Interviewer: The target is an IS6 family transposase from the TACK group.

Target sequence: MKIVLESRYRRCIAIDETKLKVKKTVVYVWSAVDVDSSELLVLEASYGRSCLNKLKFIKKVLKLCLNKPKIIVDRSP

Starting minibinder: PSIEKVKKKAHKKFPNLPPNIVNRMVYVIYPIFVYLLRLAGGDDEDDDDDDGGDGEEKERRLLEEMIKMMKKLAKKIKRLLNLRKKRKKALNQ

Structure prediction before any mutation:
């Protein structure tokens, strides 16, 4: 455990997923950044991109917010 | 390779990223490689012996592969970190 971010008011959170291929296995890395503060809130990997994986990721992001932030999904390659 | 060796290389390769972000990338990527290599260790007997080398060469190639994955991840993270600049220009539409 290296960084413990404090829960606070956050206006807008940008999220993205990165597809990585490690040997024969596809891994998805999920990223969430507070757009106003440029803080990396969550960075985690999963072996799937199911609704459950996405929900778990979003719940972690929301734990760092005292409010309901605007969520934007960055459309990157 | 040890996680400390991977961290040292990553900090050298990504000097423009905040150090805590570089560490977080290593923390995500390193366990994936360890886990998947352990899973594949029993059936990674490809019949191609393209390097025939010693353990140092294999360790170096593995380290380079981890750095390659971190480069891809870093590109995406840098894009997210710069969204405030792009969003301000688009007037938040």
């Amino acid at each position: 455990m290296k960084i413990v971010l404090e829960s606070r008011y956050r206006r807008c959170i940008a999220i993205d997923e990165t597809k990585l291929k490690v040997k024969k296995t596809v891994v998805y890395v999920w990223s969430a950044v507070d757009v106003d503060s440029s803080e990396l809130l969550v960075l985690e990997a999963s072996y799937g991109r199911s609704c459950l994986n996405k929900l778990k990721f979003i719940k972690k992001v929301l734990k760092l917010c005292l409010n309901k932030p605007k969520i934007i999904v960055d459309r990157s390659p | 390779p040890s996680i400390e060796k991977v961290k040292k290389k990553a900090h050298k390769k990504f000097p423009n990223l905040p150090p805590n972000i570089v560490n977080r990338m290593v923390y995500v990527i390193y366990p994936i490689f360890v886990y998947l290599l352990r899973l594949a260790g029993g059936d990674d007997e490809d019949d191609d012996d393209d390097d025939g080398g010693d353990g140092e060469e294999k360790e170096r190639r593995l380290l380079e592969e981890m750095i390659k994955m971190m480069k891809k991840l870093a590109k995406k993270i840098k894009r997210l970190l710069n969204l405030r600049k792009k969003r301000k220009k688009a007037l938040n539409q």

Designer: All structures, and all verdicts on whether a swap helps, hurts or preserves binding, are computed rather than measured.

Interviewer: What happens with the binder swaps R24K, K72R and L73E?

Designer: Computed binding drops sharply, with no reliable placement. Originally, Arg24 and Lys72 hydrogen-bond to the target's backbone, while Leu73 covers target Thr18, Val29 and Leu43. A charge on that largely nonpolar patch is probably costly.

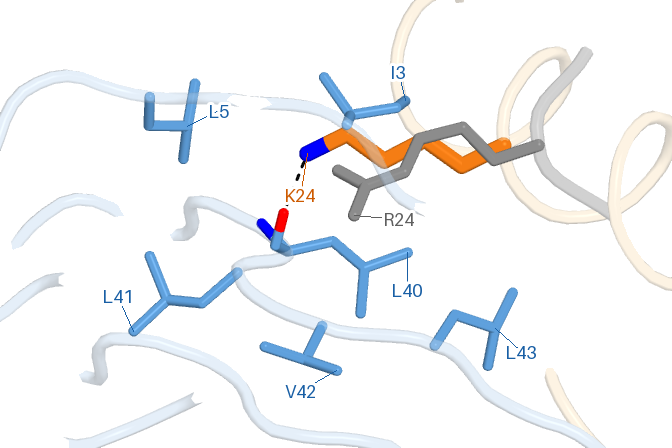
R24K near target Leu40 and Leu41, with the old side chain gray, the new orange and target residues blue. Here and below, any dashes link polar atoms that lie close in one sampled model; the text counts only contacts that most of the models share.

Interviewer: And V28L, M69L and K76R?

Designer: This candidate scores above the start and becomes the best design so far. In helix 2, the longer Leu28 keeps target Val29 and Leu43 and adds Glu44 and Ala45. In helix 3, Leu69 trades target Leu20 for Val22, and Arg76 preserves the salt bridge to target Asp16. Fuller packing may help, but the swaps share the credit.

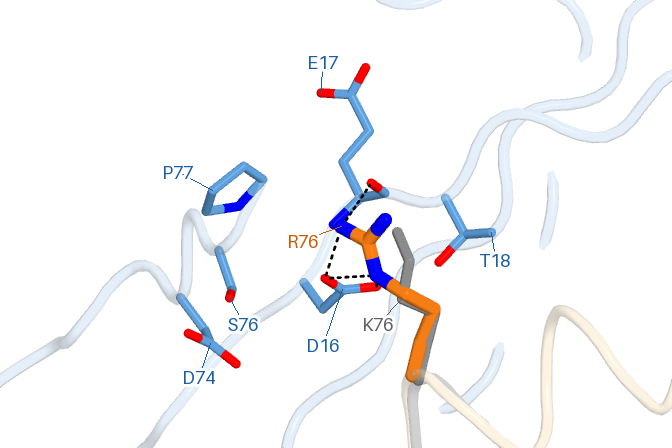
K76R near target Asp16, Glu17 and Thr18.

Interviewer: Building on that, L62Y, I77P and R87N?

Designer: The modelled interaction gets much weaker. The binder shifts, and although Tyr62 reaches target Val22, position 77 loses target Leu43 and Asn87 adds little. Proline lacks a backbone NH and probably distorts helix 3.

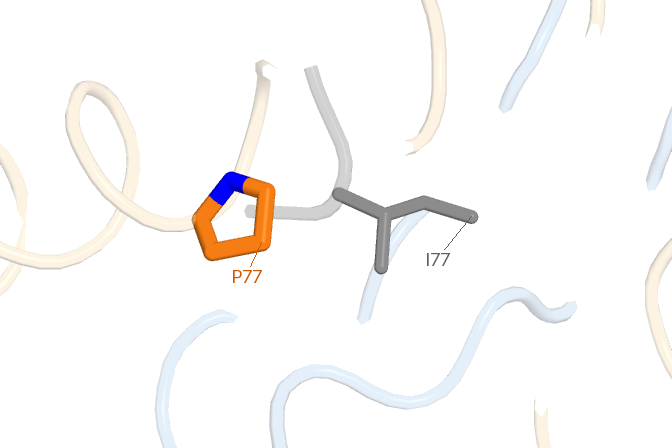
I77P, with the old binder overlaid on the new pose.

Interviewer: What about R24Y, L36P and R76M?

Designer: They rank far lower. Tyr24 hydrogen-bonds to the target's backbone at Leu43 instead of Leu40 and Leu41. Pro36 abandons target Val22, Lys23, Thr25 and Tyr47, and may bend helix 2. Neutral Met76 still touches target Asp16 but cannot form the salt bridge.

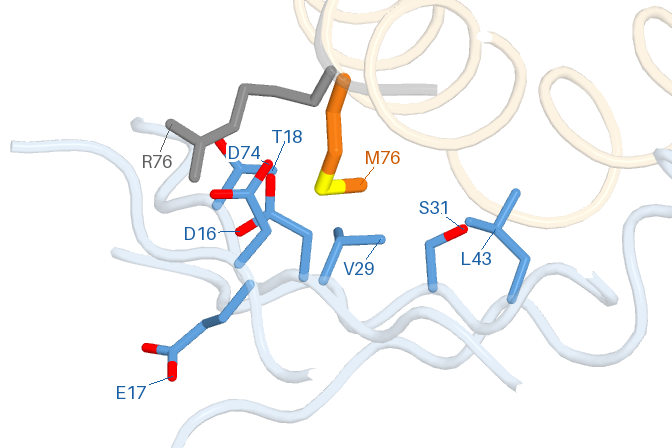
R76M near target Asp16 and Thr18.

Interviewer: How do L36V and L73T fare?

Designer: Computed binding goes down steeply. Val36 retains only target Val22 from its old partners, adding Val27. Thr73 leaves target Val29 and Leu43 for Leu40. These shorter, beta-branched residues plausibly lack leucine's reach and suit helices less well.

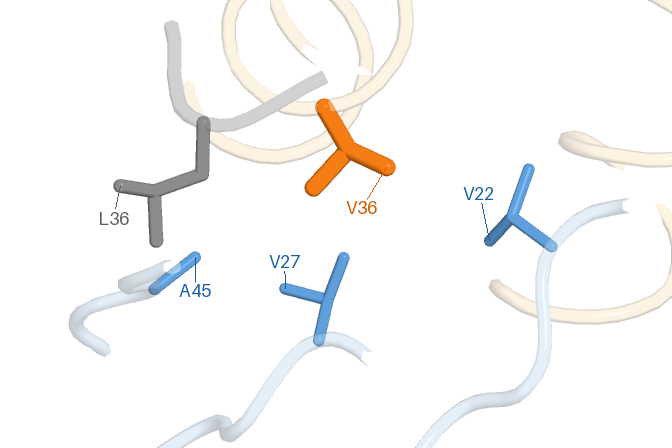
L36V near target Val22 and Val27, with the old binder overlaid.

Interviewer: And L36M, L69Y and L73A?

Designer: The candidate scores far below the best design so far, and its position is uncertain. The original leucines cover nonpolar target residues, including Val22, Val29 and Leu43. Alanine may leave a gap and tyrosine may crowd, but no dependable contacts show this.

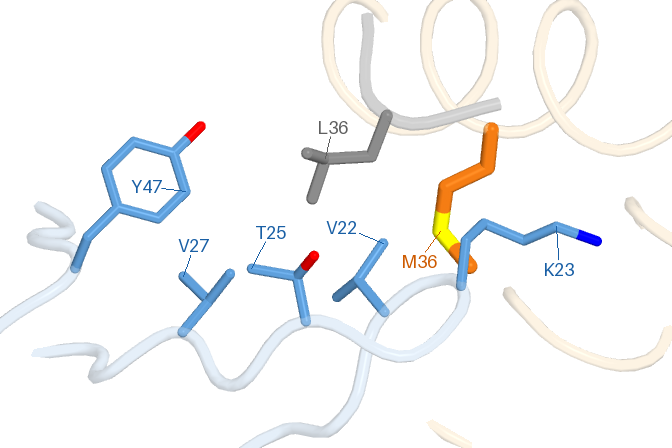
L36M overlaid on the earlier pose, near target Val22 and Tyr47.

Interviewer: What do R24F and R84K do?

Designer: The modelled interaction weakens. Phe24 lies against target Met1 and Ile3, and its ring cannot replace arginine's hydrogen bonds to target Leu40 and Leu41. Lys84 keeps the backbone hydrogen bond to target Asp36, so position 24 is the likelier cause.

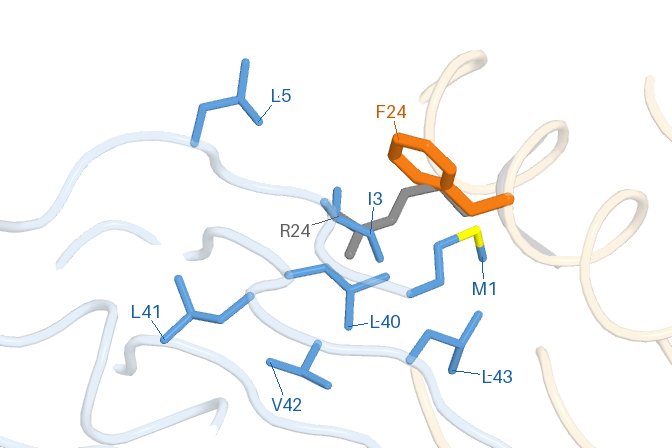
R24F near target Met1, Ile3 and Leu40.

Interviewer: How about L83Y and K86R?

Designer: Computed binding goes up, making this the best design so far. Leu83 only grazes target Ala14, whereas the broad Tyr83 ring rests against target Ala14, Val35, Ile72 and Asp74. Lys86 has no lasting partner, but Arg86 forms a salt bridge with that Asp74. Either gain, or both, could be responsible.

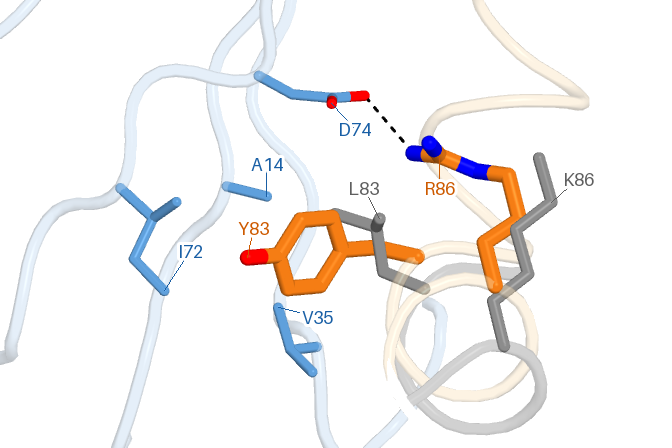
L83Y and K86R near target Ala14, Val35, Ile72 and Asp74.

Interviewer: With those carried forward, I21A and I29F?

Designer: That pair ranks lower. Small Ala21 all but loses isoleucine's contact with target Leu40. Phe29 gains firmer contact with target Leu20, but the binder's Ile32 and Phe33 lose theirs, suggesting that the ring disturbs its neighbours.

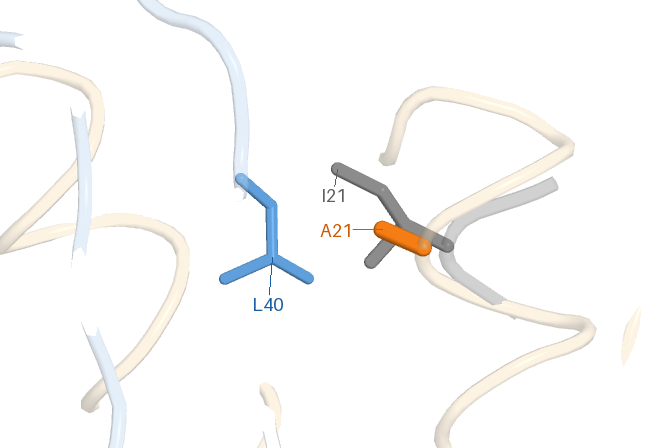
I21A near target Leu40.

Interviewer: What comes of R79H and L81V?

Designer: A large fall in computed binding. His79 loses arginine's contact with target Ser76. Val81 gives up target Val33 and only brushes Ser38. Both replacements may be too short.

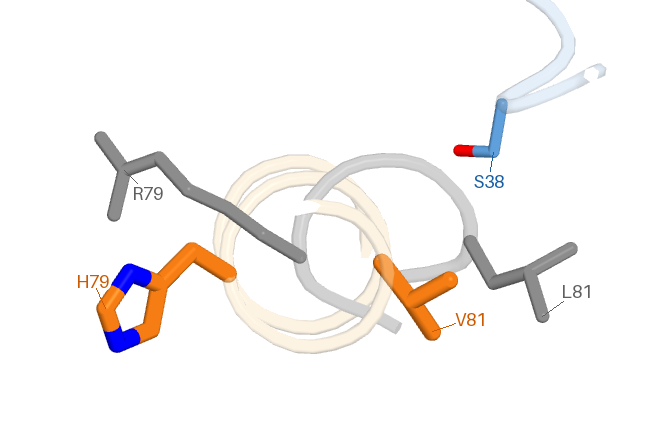
R79H and L81V with target Ser38 and the old binder overlaid.

Interviewer: And R76K with L80A?

Designer: The modelled interaction is far weaker, and the binder moves. Leu80 sits against target residues Ala14 to Asp16, Ser31 to Val33, and Asp74, a patch that alanine leaves uncovered. Lys76 switches its salt bridge from target Asp16 to Asp74. Lysine pairs with Asp16 in the starting design, so I suspect the missing leucine more.

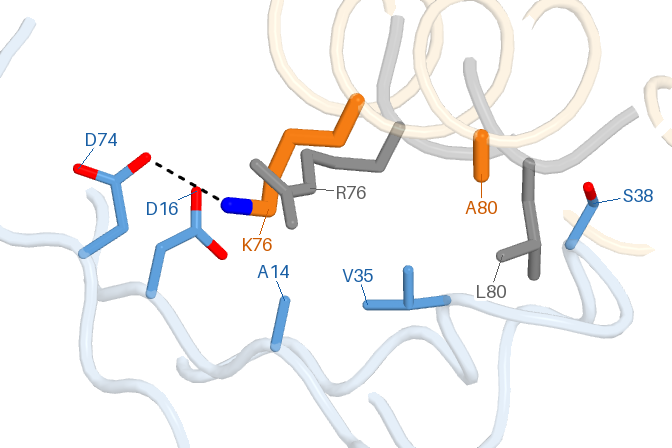
L80A and R76K near target Ala14, Asp16 and Asp74, with the old binder overlaid.

Interviewer: Where do L28N, E65D and R79Y land?

Designer: Far below the best design so far. Polar Asn28 hydrogen-bonds to the backbone of target Leu43 but loses Val29, Glu44 and Ala45. The shorter Asp65 drops the salt bridge to target Lys23, and Tyr79 trades target Ser76 for Asp74. The new contacts apparently cannot repay the losses.

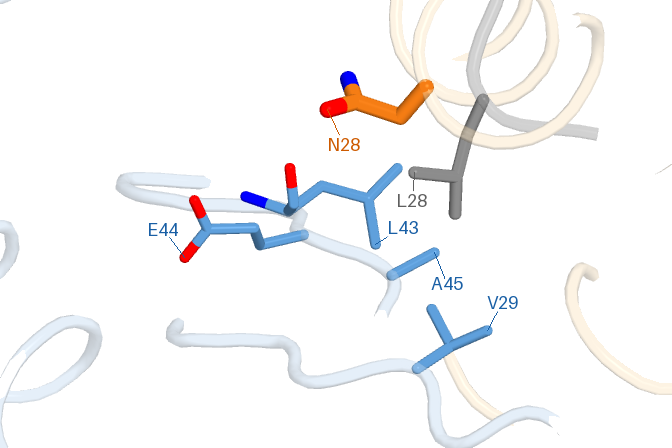
L28N near target Val29 and Leu43.

Interviewer: What about L73H and R76L?

Designer: Computed binding falls a long way. In a shifted pose, His73 hydrogen-bonds to target Ser31 instead of covering Val29 and Leu43, while Leu76 loses target Asp16 and Thr18. The chemistry seems reversed: polar where the target is greasy, greasy where it is charged.

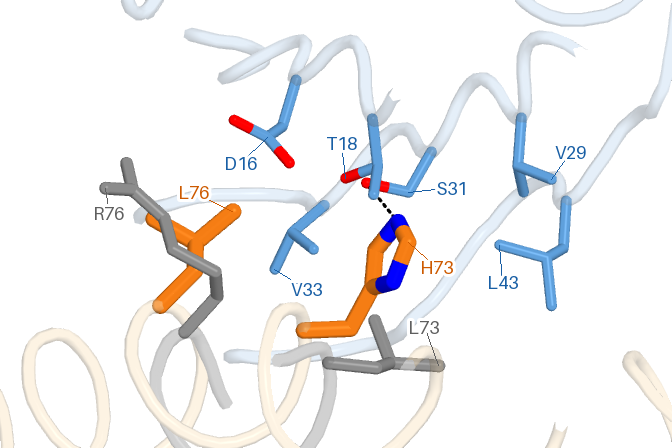
R76L and L73H near target Asp16, Val29 and Ser31, with the old binder overlaid.

Interviewer: And A40M with L81R?

Designer: This candidate ranks much lower and docks differently. Met40 reaches target Val22 and Lys23, which alanine hardly does. Arg81 loses target Val33 and merely skims Ser38, perhaps because its charge suits a site beside valine poorly.

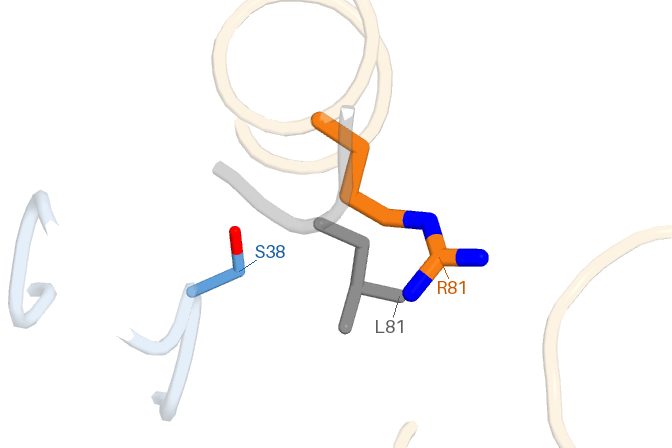
L81R near target Ser38, with the old binder overlaid.

Interviewer: How do R24D, I32L and K72F compare?

Designer: They score far lower, without a trustworthy binding position. Aspartate and phenylalanine side chains cannot donate the hydrogen bonds that Arg24 and Lys72 make to target Leu40, Leu41 and Lys19, which may explain it. Whether Leu32 could replace isoleucine against target Val27 remains unclear.

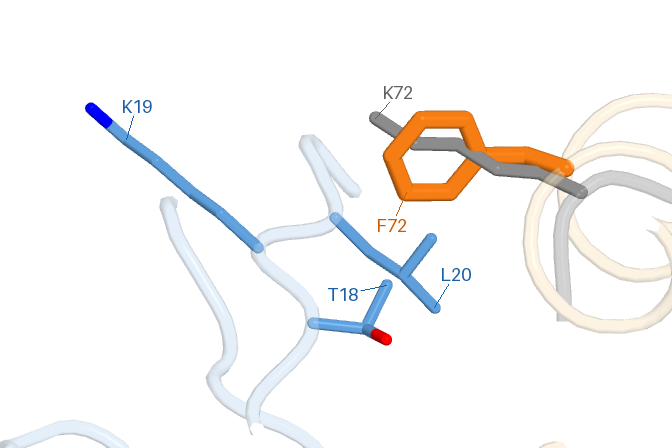
K72F overlaid on the earlier pose, near target Lys19 and Leu20.

Interviewer: What happens with I21M, R76M and R86A?

Designer: The modelled interaction weakens greatly. As the binder shifts, Met21 leaves target Leu40 for Ser38, and Met76 settles on target Val33. The salt bridges to target Asp16 and Asp74 both vanish, plausibly removing charges that hold helix 3 in place.

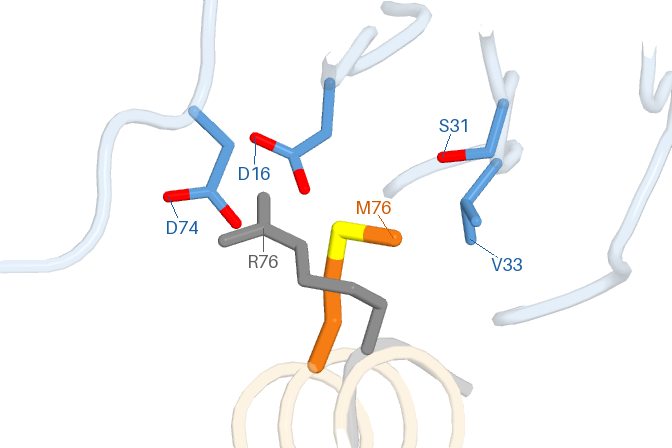
R76M near target Asp16 and Val33, with the old binder overlaid.

Interviewer: And M25Y, L69F and L80W?

Designer: Computed binding goes down heavily, and no placement is convincing. Met25 only grazes target Leu43, and Leu69 touches target Val22, but Leu80 is closely surrounded. Tryptophan may not fit there, though any of these rings could be at fault.

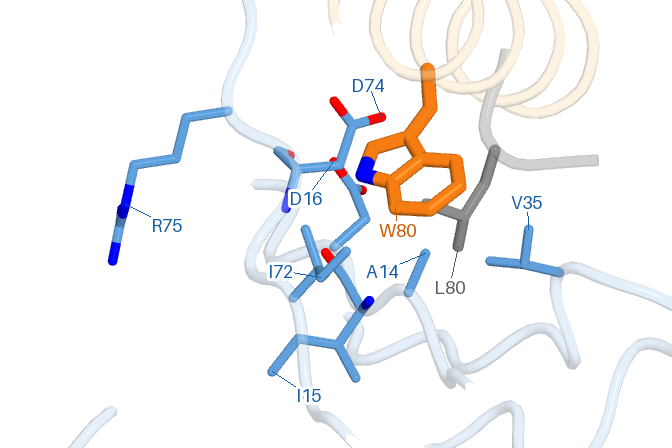
L80W overlaid on the earlier pose, near target Ala14, Asp16 and Asp74.

Interviewer: What about L36V and L80V?

Designer: They rank far lower. In a shifted pose, Val36 keeps target Val22 and adds Val27, but loses Lys23, Thr25 and Tyr47. Val80 exchanges leucine's whole patch for target Val35. Valine seems too short to stand in at these sites.

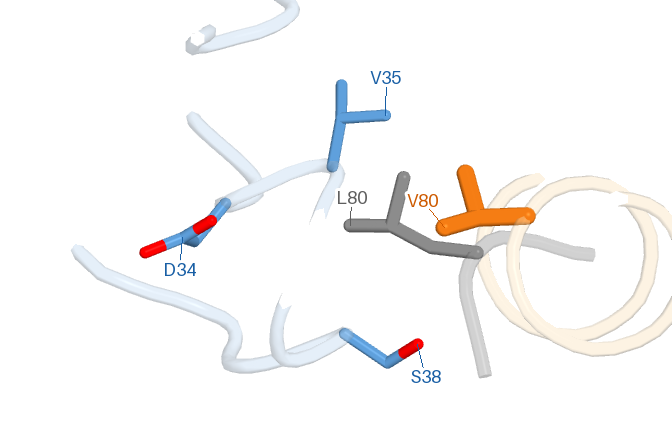
L80V near target Val35 and Ser38, with the old binder overlaid.

Interviewer: Which design comes out best overall?

Designer: The one carrying V28L, M69L, K76R, L83Y and K86R. It ranks far above the start, with a confidently predicted interface.

Final sequence: PSIEKVKKKAHKKFPNLPPNIVNRMVYLIYPIFVYLLRLAGGDDEDDDDDDGGDGEEKERRLLEEMIKLMKKLAKRIKRLLNYRKRRKKALNQ

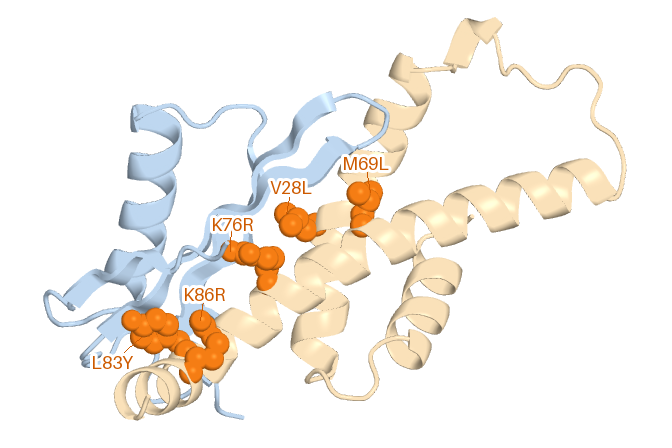
The final complex, with the target pale blue, the binder pale orange and changed side chains as orange spheres.

Interviewer: So what does this target want from a binder?

Designer: The predictions favor two helices laying nonpolar side chains across its strands. That means leucine at binder positions 28 and 73 over target Val29 and Leu43, at 36 and 69 by target Val22, at 80 between target Ala14 and Val33, and at 81 beside that Val33. Binder Ile21 and Ile77 cover target Leu40 and Leu43, and Tyr83 extends the contact to target Val35 and Ile72.

Around this core, they favor long, charged side chains. Binder Arg76 and Arg86 pair with target Asp16 and Asp74, binder Glu65 pairs with target Lys23, and binder Arg24, Lys72 and Arg84 hydrogen-bond to the target's backbone.

They disfavor prolines in these helices, smaller or polar replacements for the core leucines, bulky rings at 69 or 80, and loss of positive charge at 24 or 76. Since every candidate combines swaps, these preferences for individual positions remain inferences.